# Interface edits in a nanobody designed against an ACB domain

The target was an ACB domain-containing protein from Protostomia, possibly represented by a single domain: MSTLDEQFLEYSEKVKHLKCRPGDDDLLELYGLFKQANEGDISEPAPFFIEFKAKAKWNAWNGRKGMSKEDAKKQYIEAATKCIEKYGMA

The starting binder was a nanobody (VHH) of 118 residues: ELQLVESGGGLVQAGGSLTVSCAASGFGIILMDLHWSRQAPGKERELVATIDYNDNINYADTVKGRFTISRDNAKNTLYLQMNSLKPEDTAMYYCARRDFFEPSKLYWGQGTQVTVSG

Backbone model:
């Protein structure tokens, strides 16, 4: 397991222990990067009728289409670091 | 080890009240969608109450007005307060979690038995 992989896993666990629930924009950024890092480009079609959560999650992942899994891990770690600074660890 | 452990089940008379709890260990529940389901003997497991990570709550029609779901993120615990219990509420009660980041994965606790007599 690479150092990048280890850091990605570490920060993925850290965001689950934030002191406060992050705002929706921060959560969607983490979601899109998490999915891109683990699964690569989205293969699911856009939701047919928009419930805010489903469409927002789809957009967050689809917006990272073409990003490598490695770049997604790096950007996830950066986003998670900002969330830890903003919300605090429990 | 990641665990959900239900407790607080028991025997109660019809019309009585009971609170069941679900303690999470090894992970925080702050970003979890959580729910209670129940399974009576010979029946399919059915959804009882849900509370999502934003604290939006839904109840099955059969328990609406009698049951209250709540969560305490600081204690890492999910609750179900059951009032005006009926014999038809007799079932094994299970808590479950779904992670915001991995919504296809559902994890269950072991269950706690609630038996309503009378």
């Amino acid at each position: 397991m690479s150092t990048l992989d280890e850091q990605f896993l570490e920060y993925s666990e850290k965001v689950k222990h934030l002191k406060c629930r992050p705002g929706d924009d921060d959560l969607l950024e983490l979601y899109g990067l998490f999915k891109q890092a683990n699964e690569g480009d989205i293969s699911e079609p856009a939701p047919f009728f928009i419930e805010f959560k489903a469409k927002a999650k789809w957009n967050a992942w689809n917006g990272r289409k073409g990003m490598s899994k490695e770049d997604a891990k790096k950007q996830y770690i950066e986003a998670a670091t900002k969330c830890i600074e903003k919300y605090g660890m429990a | 080890e990641l665990q959900l452990v239900e407790s607080g089940g028991g025997l109660v008379q019809a019309g009585g009240s009971l609170t069941v709890s679900c303690a999470a260990s090894g992970f925080g529940i702050i970003l979890m969608d959580l729910h209670w389901s129940r399974q009576a003997p010979g029946k399919e497991r059915e959804l009882v109450a849900t509370i999502d990570y934003n604290d939006n709550i839904n109840y099955a029609d059969t328990v609406k007005g009698r049951f209250t779901i709540s969560r305490d993120n600081a204690k890492n615990t999910l609750y179900l307060q059951m009032n005006s219990l009926k014999p038809e509420d007799t079932a094994m009660y299970y808590c479950a979690r779904r992670d915001f980041f991995e919504p296809s994965k559902l994890y269950w606790g072991q269950g706690t038995q609630v038996t309503v007599s009378g």

The site was mostly helical. On the target, Val15, Leu27, Leu30, Tyr31 and Phe34 offered hydrophobic surface, accompanied by basic Lys16, Lys35, Lys53 and Lys57, acidic Glu39 and Glu44, and a loop bearing Cys20 and Arg21. Numbering is sequential along each chain and follows no antibody scheme.

All structures and outcomes here were computed, and no affinity was measured. Each variant was made from, and compared with, the current lead, meaning the best design up to that point.

## D52E + P103E

In the starting binder, Asp52 in CDR2 formed a salt bridge with target Lys53, while Pro103 in CDR3 had no stable contact. With D52E + P103E, computed binding went up, and the variant became the current lead. Glu52 only grazed target Lys53, but Glu103 lay against target Tyr31 and hydrogen-bonded to it. That contact may have helped, although the edits were not separated.

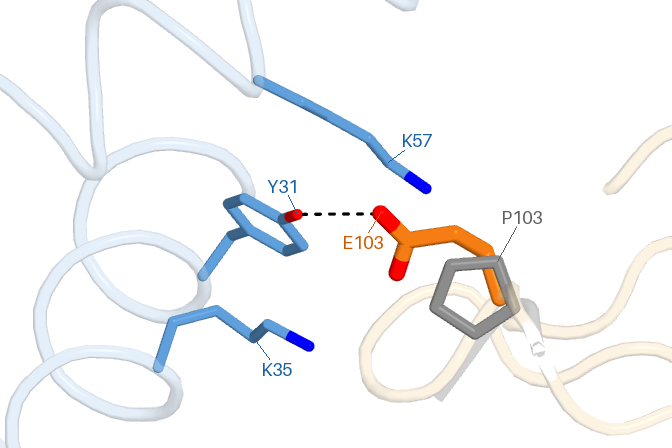
P103E near target Tyr31, Lys35 and Lys57, with the old side chain gray, the new one orange and target residues blue. In every panel, a dashed line is a polar contact in that particular model; the description keeps to bonds found in a majority of the models.

## I30S + E52P

These edits replaced binder Ile30 in CDR1, which rested on target Lys16, Cys20 and Arg21, and Glu52, which skimmed target Lys53. The predicted loss was large. No reliable binding pose emerged. Serine removes hydrophobic surface and proline restricts the backbone, so either could have been responsible.

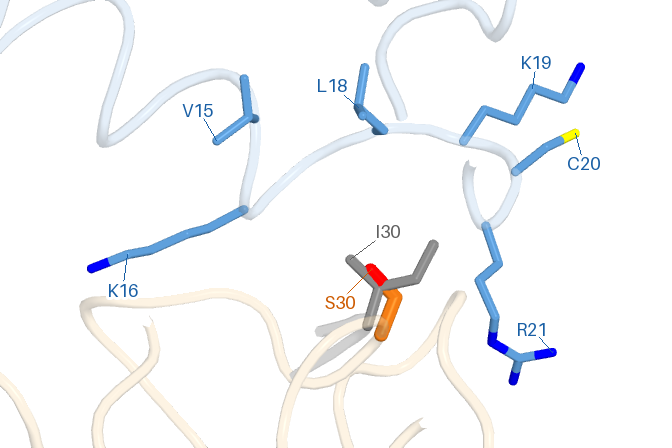
I30S laid onto the earlier design's pose, near target Lys16, Cys20 and Arg21.

## G28P

Binder Gly28 in CDR1, only marginally in contact with target Lys16 and His17, became proline. Computed binding was essentially unchanged, and the edit was not kept. The ring packed against both residues, showing that added contact need not bring a gain.

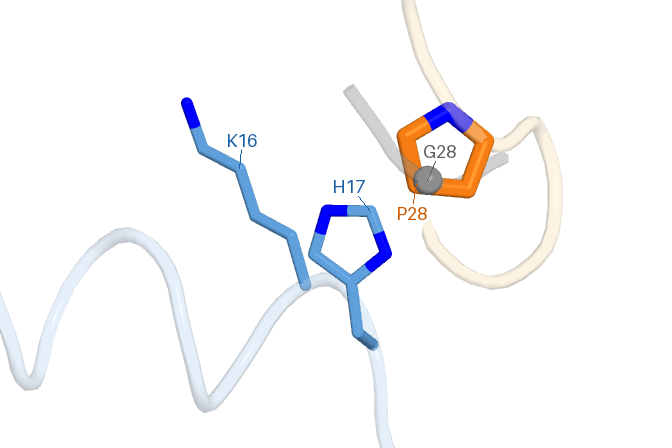
G28P beside target Lys16 and His17.

## I30K

Lysine took the place of binder Ile30, which lay against target Lys16, Cys20 and Arg21. Predicted affinity fell. The complex could not be modelled confidently, but a positive charge plausibly suits these basic neighbours poorly.

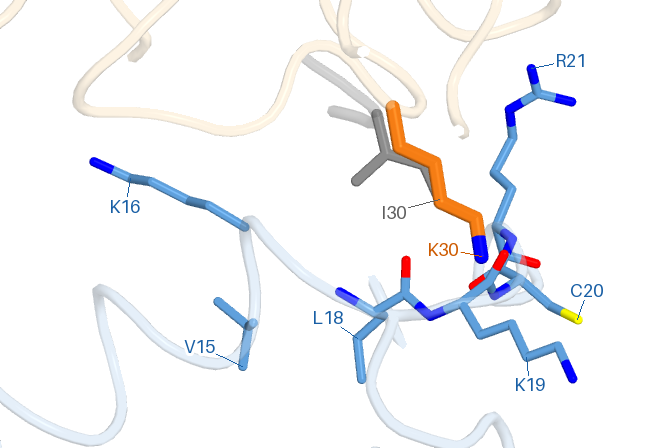
I30K laid onto the earlier design's pose, beside target Lys16, Cys20 and Arg21.

## E103D

Binder Glu103, hydrogen-bonded to target Tyr31, was shortened by one methylene. Predicted affinity stayed about level, and the current lead retained glutamate. Asp103 preserved the hydrogen bond and formed a salt bridge with target Lys57, perhaps offset by the loss of a backbone hydrogen bond from binder Tyr53 to target Arg21.

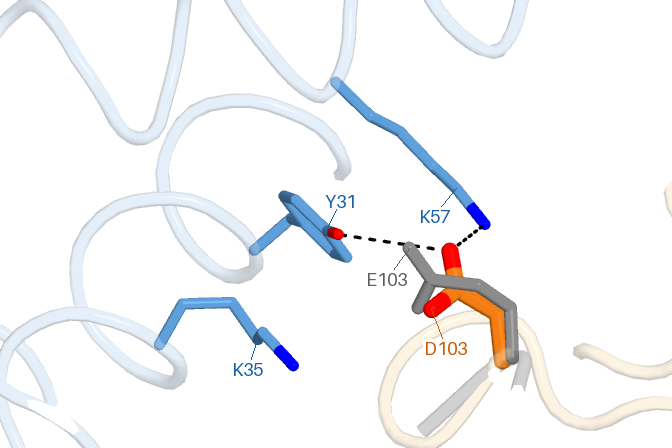
E103D with target Tyr31, Lys35 and Lys57.

## G26R + G28Y

Two CDR1 glycines received large side chains: Gly26, which brushed target Glu13, and Gly28, which brushed target Lys16 and His17. Computed binding hardly moved, and neither edit was retained. Tyr28 leaned on target His17 and Ala90, to no evident benefit, while Arg26 found no lasting partner.

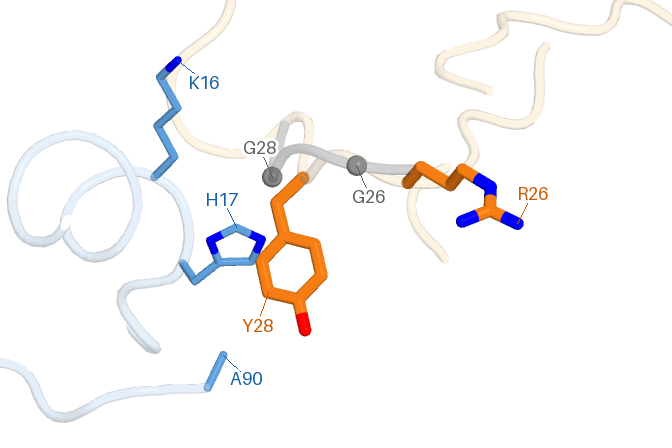
G26R + G28Y with target Lys16, His17 and Ala90.

## Y53R

Arginine replaced binder Tyr53 in CDR2, which contacted target Leu27 and Lys53 and made a backbone hydrogen bond to target Arg21. The edit was predicted to destabilize the complex severely. No dependable pose remained, although repulsion from target Arg21 and Lys53 is a reasonable inference.

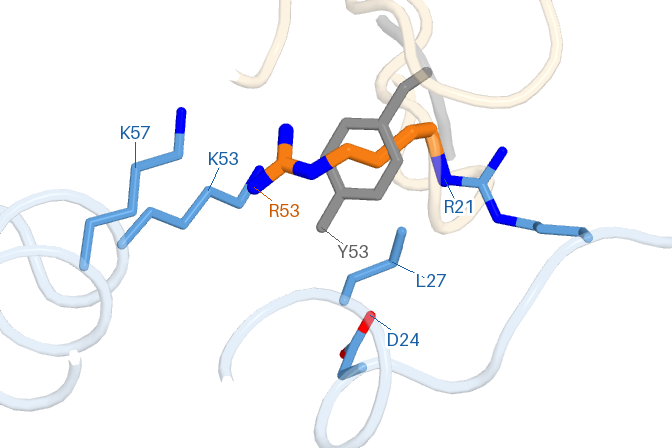
Y53R among target Arg21, Leu27 and Lys53.

## F101W + E103Q

This variant enlarged binder Phe101, seated against target Val15, Leu30, Tyr31 and Phe34, and neutralized binder Glu103, the hydrogen-bond partner of target Tyr31. Predicted affinity fell sharply, and the binding geometry became uncertain. The indole may have been too bulky for the hydrophobic patch, but the missing charge could also have mattered.

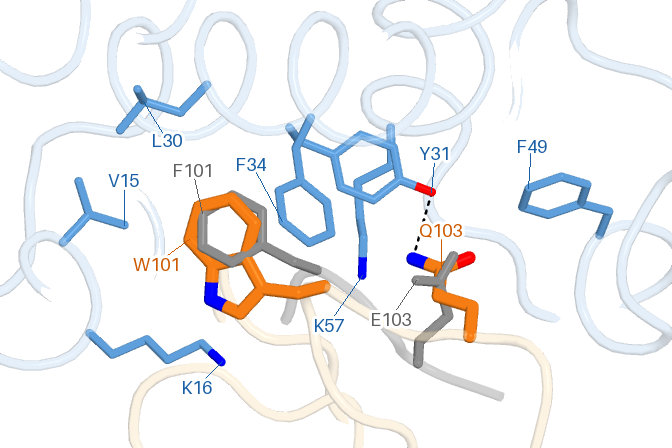
F101W + E103Q with target Val15, Leu30, Tyr31, Phe34 and Lys57.

## I30F + L31F + E103A

Phenylalanines replaced binder Ile30, against target Lys16, Cys20 and Arg21, and binder Leu31, against target Leu27. Alanine replaced Glu103, which bonded to target Tyr31. Computed binding went down. Without a trustworthy pose, crowding in CDR1 could not be distinguished from loss of the carboxylate.

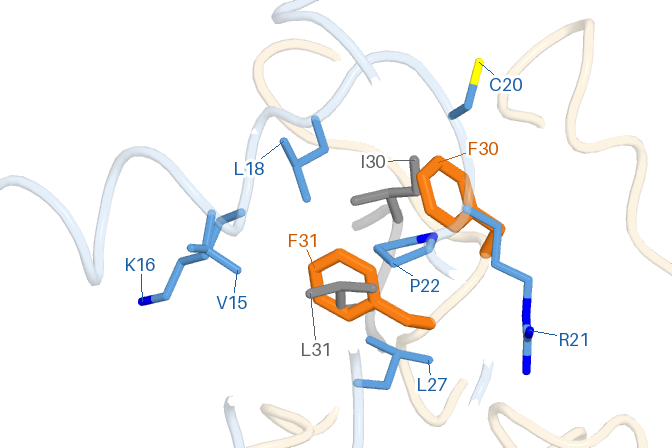
I30F + L31F near target Lys16, Cys20, Arg21 and Leu27.

## Y53E + S104R

Binder Tyr53, in contact with target Arg21, Leu27 and Lys53, became glutamate, and the unengaged Ser104 in CDR3 became arginine. A predicted gain made this variant the current lead. Glu53 formed salt bridges with target Arg21 and Lys53, and Arg104 with target Glu39 and Glu44, despite the nearby positive charge of target Lys35. Binder Phe100 also reached target Lys53, and binder Glu103 paired with target Lys35. Both edits appeared to complement local charge.

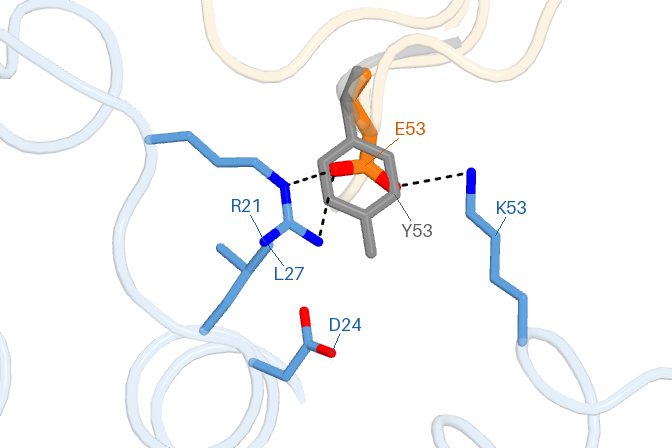
Y53E among target Arg21, Leu27 and Lys53.

## I30L

Binder Ile30, now resting on target Cys20 and Arg21, was exchanged for its isomer leucine. Predicted affinity rose, and the edit joined the current lead. The leucine contacted target Lys16, Leu18 and Cys20, while the backbone of binder Gly28 gained hydrogen bonds to target Glu13 and His17. Moving the side-chain branch away from the backbone may have let CDR1 settle more favorably.

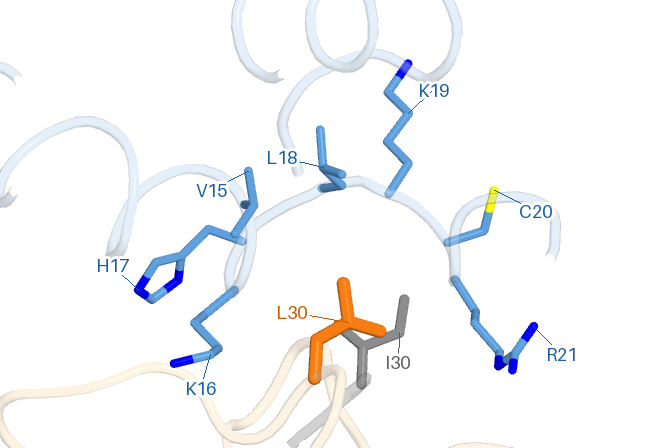
I30L beside target Lys16, Leu18, Cys20 and Arg21.

## E103D in the Leu30 background

Aspartate again replaced binder Glu103, which now engaged target Tyr31 and Lys57. Computed binding went down. Asp103 kept both partners and added a salt bridge with target Lys35, but binder Gly28 lost its hydrogen bonds and binder Leu30 left target Lys16. These CDR1 losses may have outweighed the extra bridge.

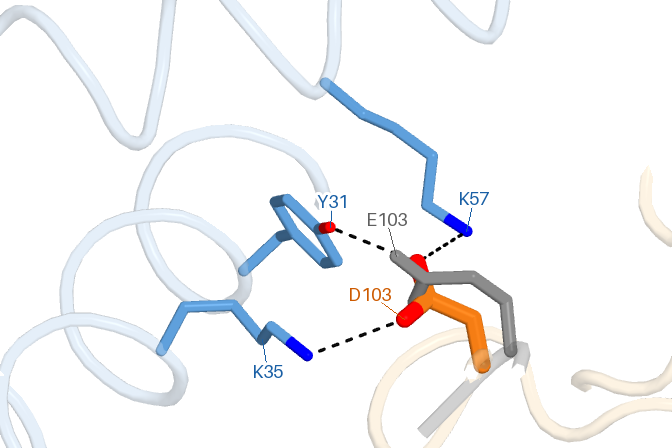
E103D near target Tyr31, Lys35 and Lys57.

## L30V + F100I + R104K

Three binder residues changed: Leu30, against target Lys16, Leu18 and Cys20; Phe100, against target Leu27, Tyr31, Lys53 and Lys57; and Arg104, paired with target Glu39 and Glu44. A large predicted loss followed. Val30 shifted to target Cys20 and Arg21, Ile100 kept only target Leu27 and a backbone hydrogen bond to target Lys57, and Lys104 had no persistent contact. Each edit preserved chemical class while shrinking the side chain, and any could have contributed.

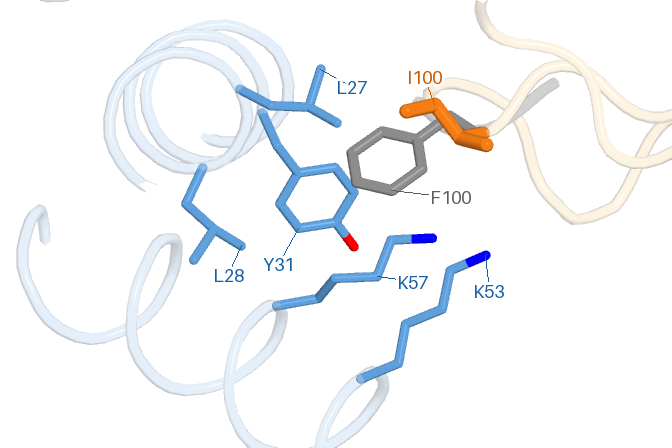
F100I with target Leu27, Tyr31, Lys53 and Lys57.

## F100L + E103T

Leucine replaced binder Phe100, which spanned target Leu27, Tyr31, Lys53 and Lys57, and threonine replaced binder Glu103, bonded to target Tyr31 and Lys57. Predicted affinity fell steeply. Leu100 made only glancing contacts and Thr103 none that lasted, suggesting that the pair loosened the hold of CDR3 around target Tyr31.

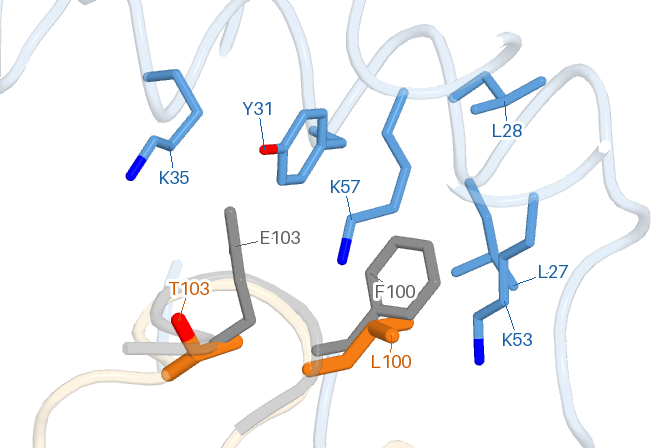
F100L + E103T near target Leu27, Tyr31, Lys53 and Lys57.

## F27H + L30Y + F100S

These edits altered binder Phe27, scarcely touching target Glu13 and His17; binder Leu30, against target Lys16, Leu18 and Cys20; and binder Phe100, covering target Tyr31 and its neighbours. Computed binding went down markedly. His27 packed against target Lys16 and His17, and Tyr30 hydrogen-bonded to the target backbone from Val15 to Leu18, but Ser100 retained only its backbone bond to target Lys57. The new CDR1 contacts may have been unable to compensate for the missing ring.

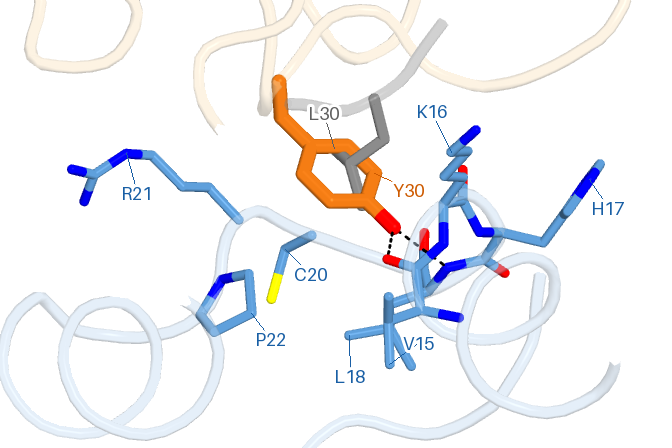
L30Y beside target Val15, Lys16, His17, Leu18 and Arg21.

## E53Y

Binder Glu53, which bridged target Arg21 and Lys53, reverted to tyrosine. This was predicted to destabilize the complex. Tyr53 lay against target Arg21, Leu27 and Lys53 without the salt bridges. Because binder Arg104 remained, the variant isolated a benefit of glutamate, and the preference for acid over tyrosine over arginine pointed to electrostatics.

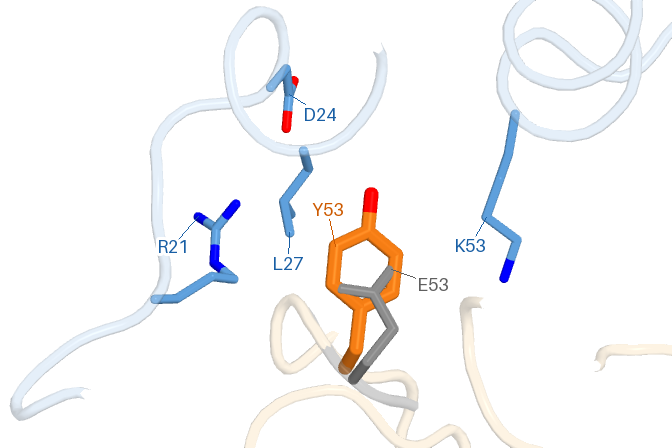
E53Y among target Arg21, Leu27 and Lys53.

## G28P + N58Y + E103D

This variant changed binder Gly28, whose backbone bonded to target Glu13 and His17; Asn58 in CDR2, which lacked a stable contact; and binder Glu103, which engaged target Tyr31 and Lys57. The combination was predicted to stabilize the complex and became the current lead. Pro28 rested on target Lys16 and His17, Asp103 added a bridge to target Lys35, and Tyr58 remained unengaged. Binder Phe101 gained target Val15 and Leu27, while binder Asp99 lost its bridge to target Lys16. In earlier backgrounds, G28P had been neutral and E103D neutral or unfavorable, and the contacts did not clearly explain the joint gain.

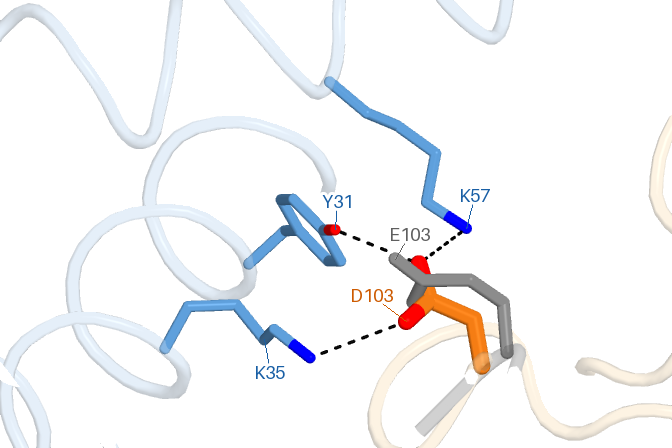
E103D beside target Tyr31, Lys35 and Lys57.

## L30Y + F101I

Tyrosine replaced binder Leu30, against target Cys20 and Arg21, and isoleucine replaced binder Phe101, against target Val15, Leu27, Leu30, Tyr31 and Phe34. The result was a large predicted loss. Tyr30 added a hydrogen bond to the backbone of target Leu18, while Ile101 lost target Val15. Poorer filling of the hydrophobic patch was plausible, as was disturbance of CDR1.

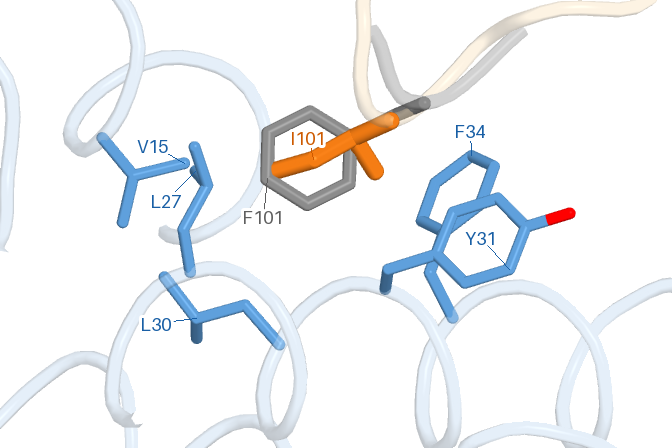
F101I with target Val15, Leu27, Leu30, Tyr31 and Phe34.

## D103P + R104S

Binder Asp103, bonded to target Tyr31, Lys35 and Lys57, and binder Arg104, paired with target Glu39 and Glu44, returned to their starting identities. Predicted affinity fell far below that of the current lead. Pro103 merely grazed target Lys57 and Ser104 was disengaged, supporting a joint contribution from the two charged residues.

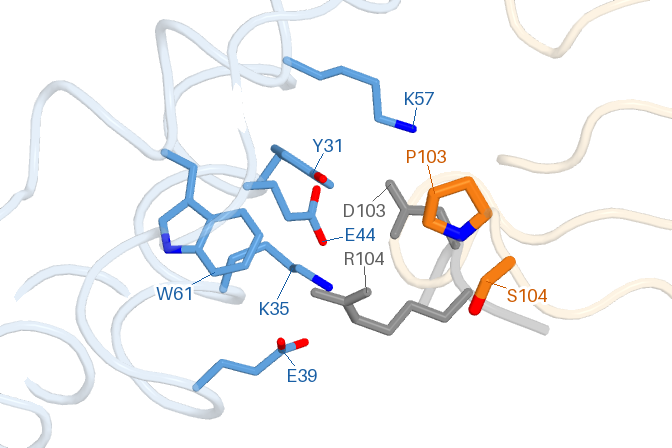
D103P + R104S with target Tyr31, Lys35, Glu39, Glu44 and Lys57.

## The resulting design and the target's preferences

The best design carried G28P + I30L + D52E + Y53E + N58Y + P103D + S104R, with a confidently modelled interface and a large predicted gain over the start.

Its sequence was: ELQLVESGGGLVQAGGSLTVSCAASGFPILLMDLHWSRQAPGKERELVATIEENDNIYYADTVKGRFTISRDNAKNTLYLQMNSLKPEDTAMYYCARRDFFEDRKLYWGQGTQVTVSG

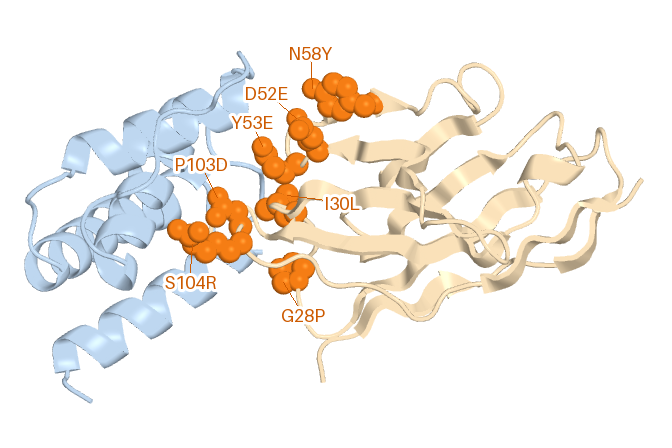
The whole final complex, with the target pale blue, the binder pale orange and side chains that differ from the start as orange spheres.

The predictions favored a CDR3 with Phe100 and Phe101 covering the hydrophobic surface around target Tyr31. Every variant replacing either lost heavily in computed binding, although each also carried other edits. In CDR1, they favored aliphatic side chains at binder positions 30 and 31, with leucine ahead of isoleucine at 30.

Around this core, they favored complementary charges: glutamate at binder position 53 for target Arg21 and Lys53, an acid at 103 for target Tyr31, Lys35 and Lys57, and arginine at 104 for target Glu39 and Glu44. The preferred length of the acid at 103 appeared to depend on context. The predictions argued against positive charge at binder positions 30 and 53 and, from combined edits only, against small or aromatic residues at 30, resizing either CDR3 phenylalanine, or removing the charges at 103 and 104.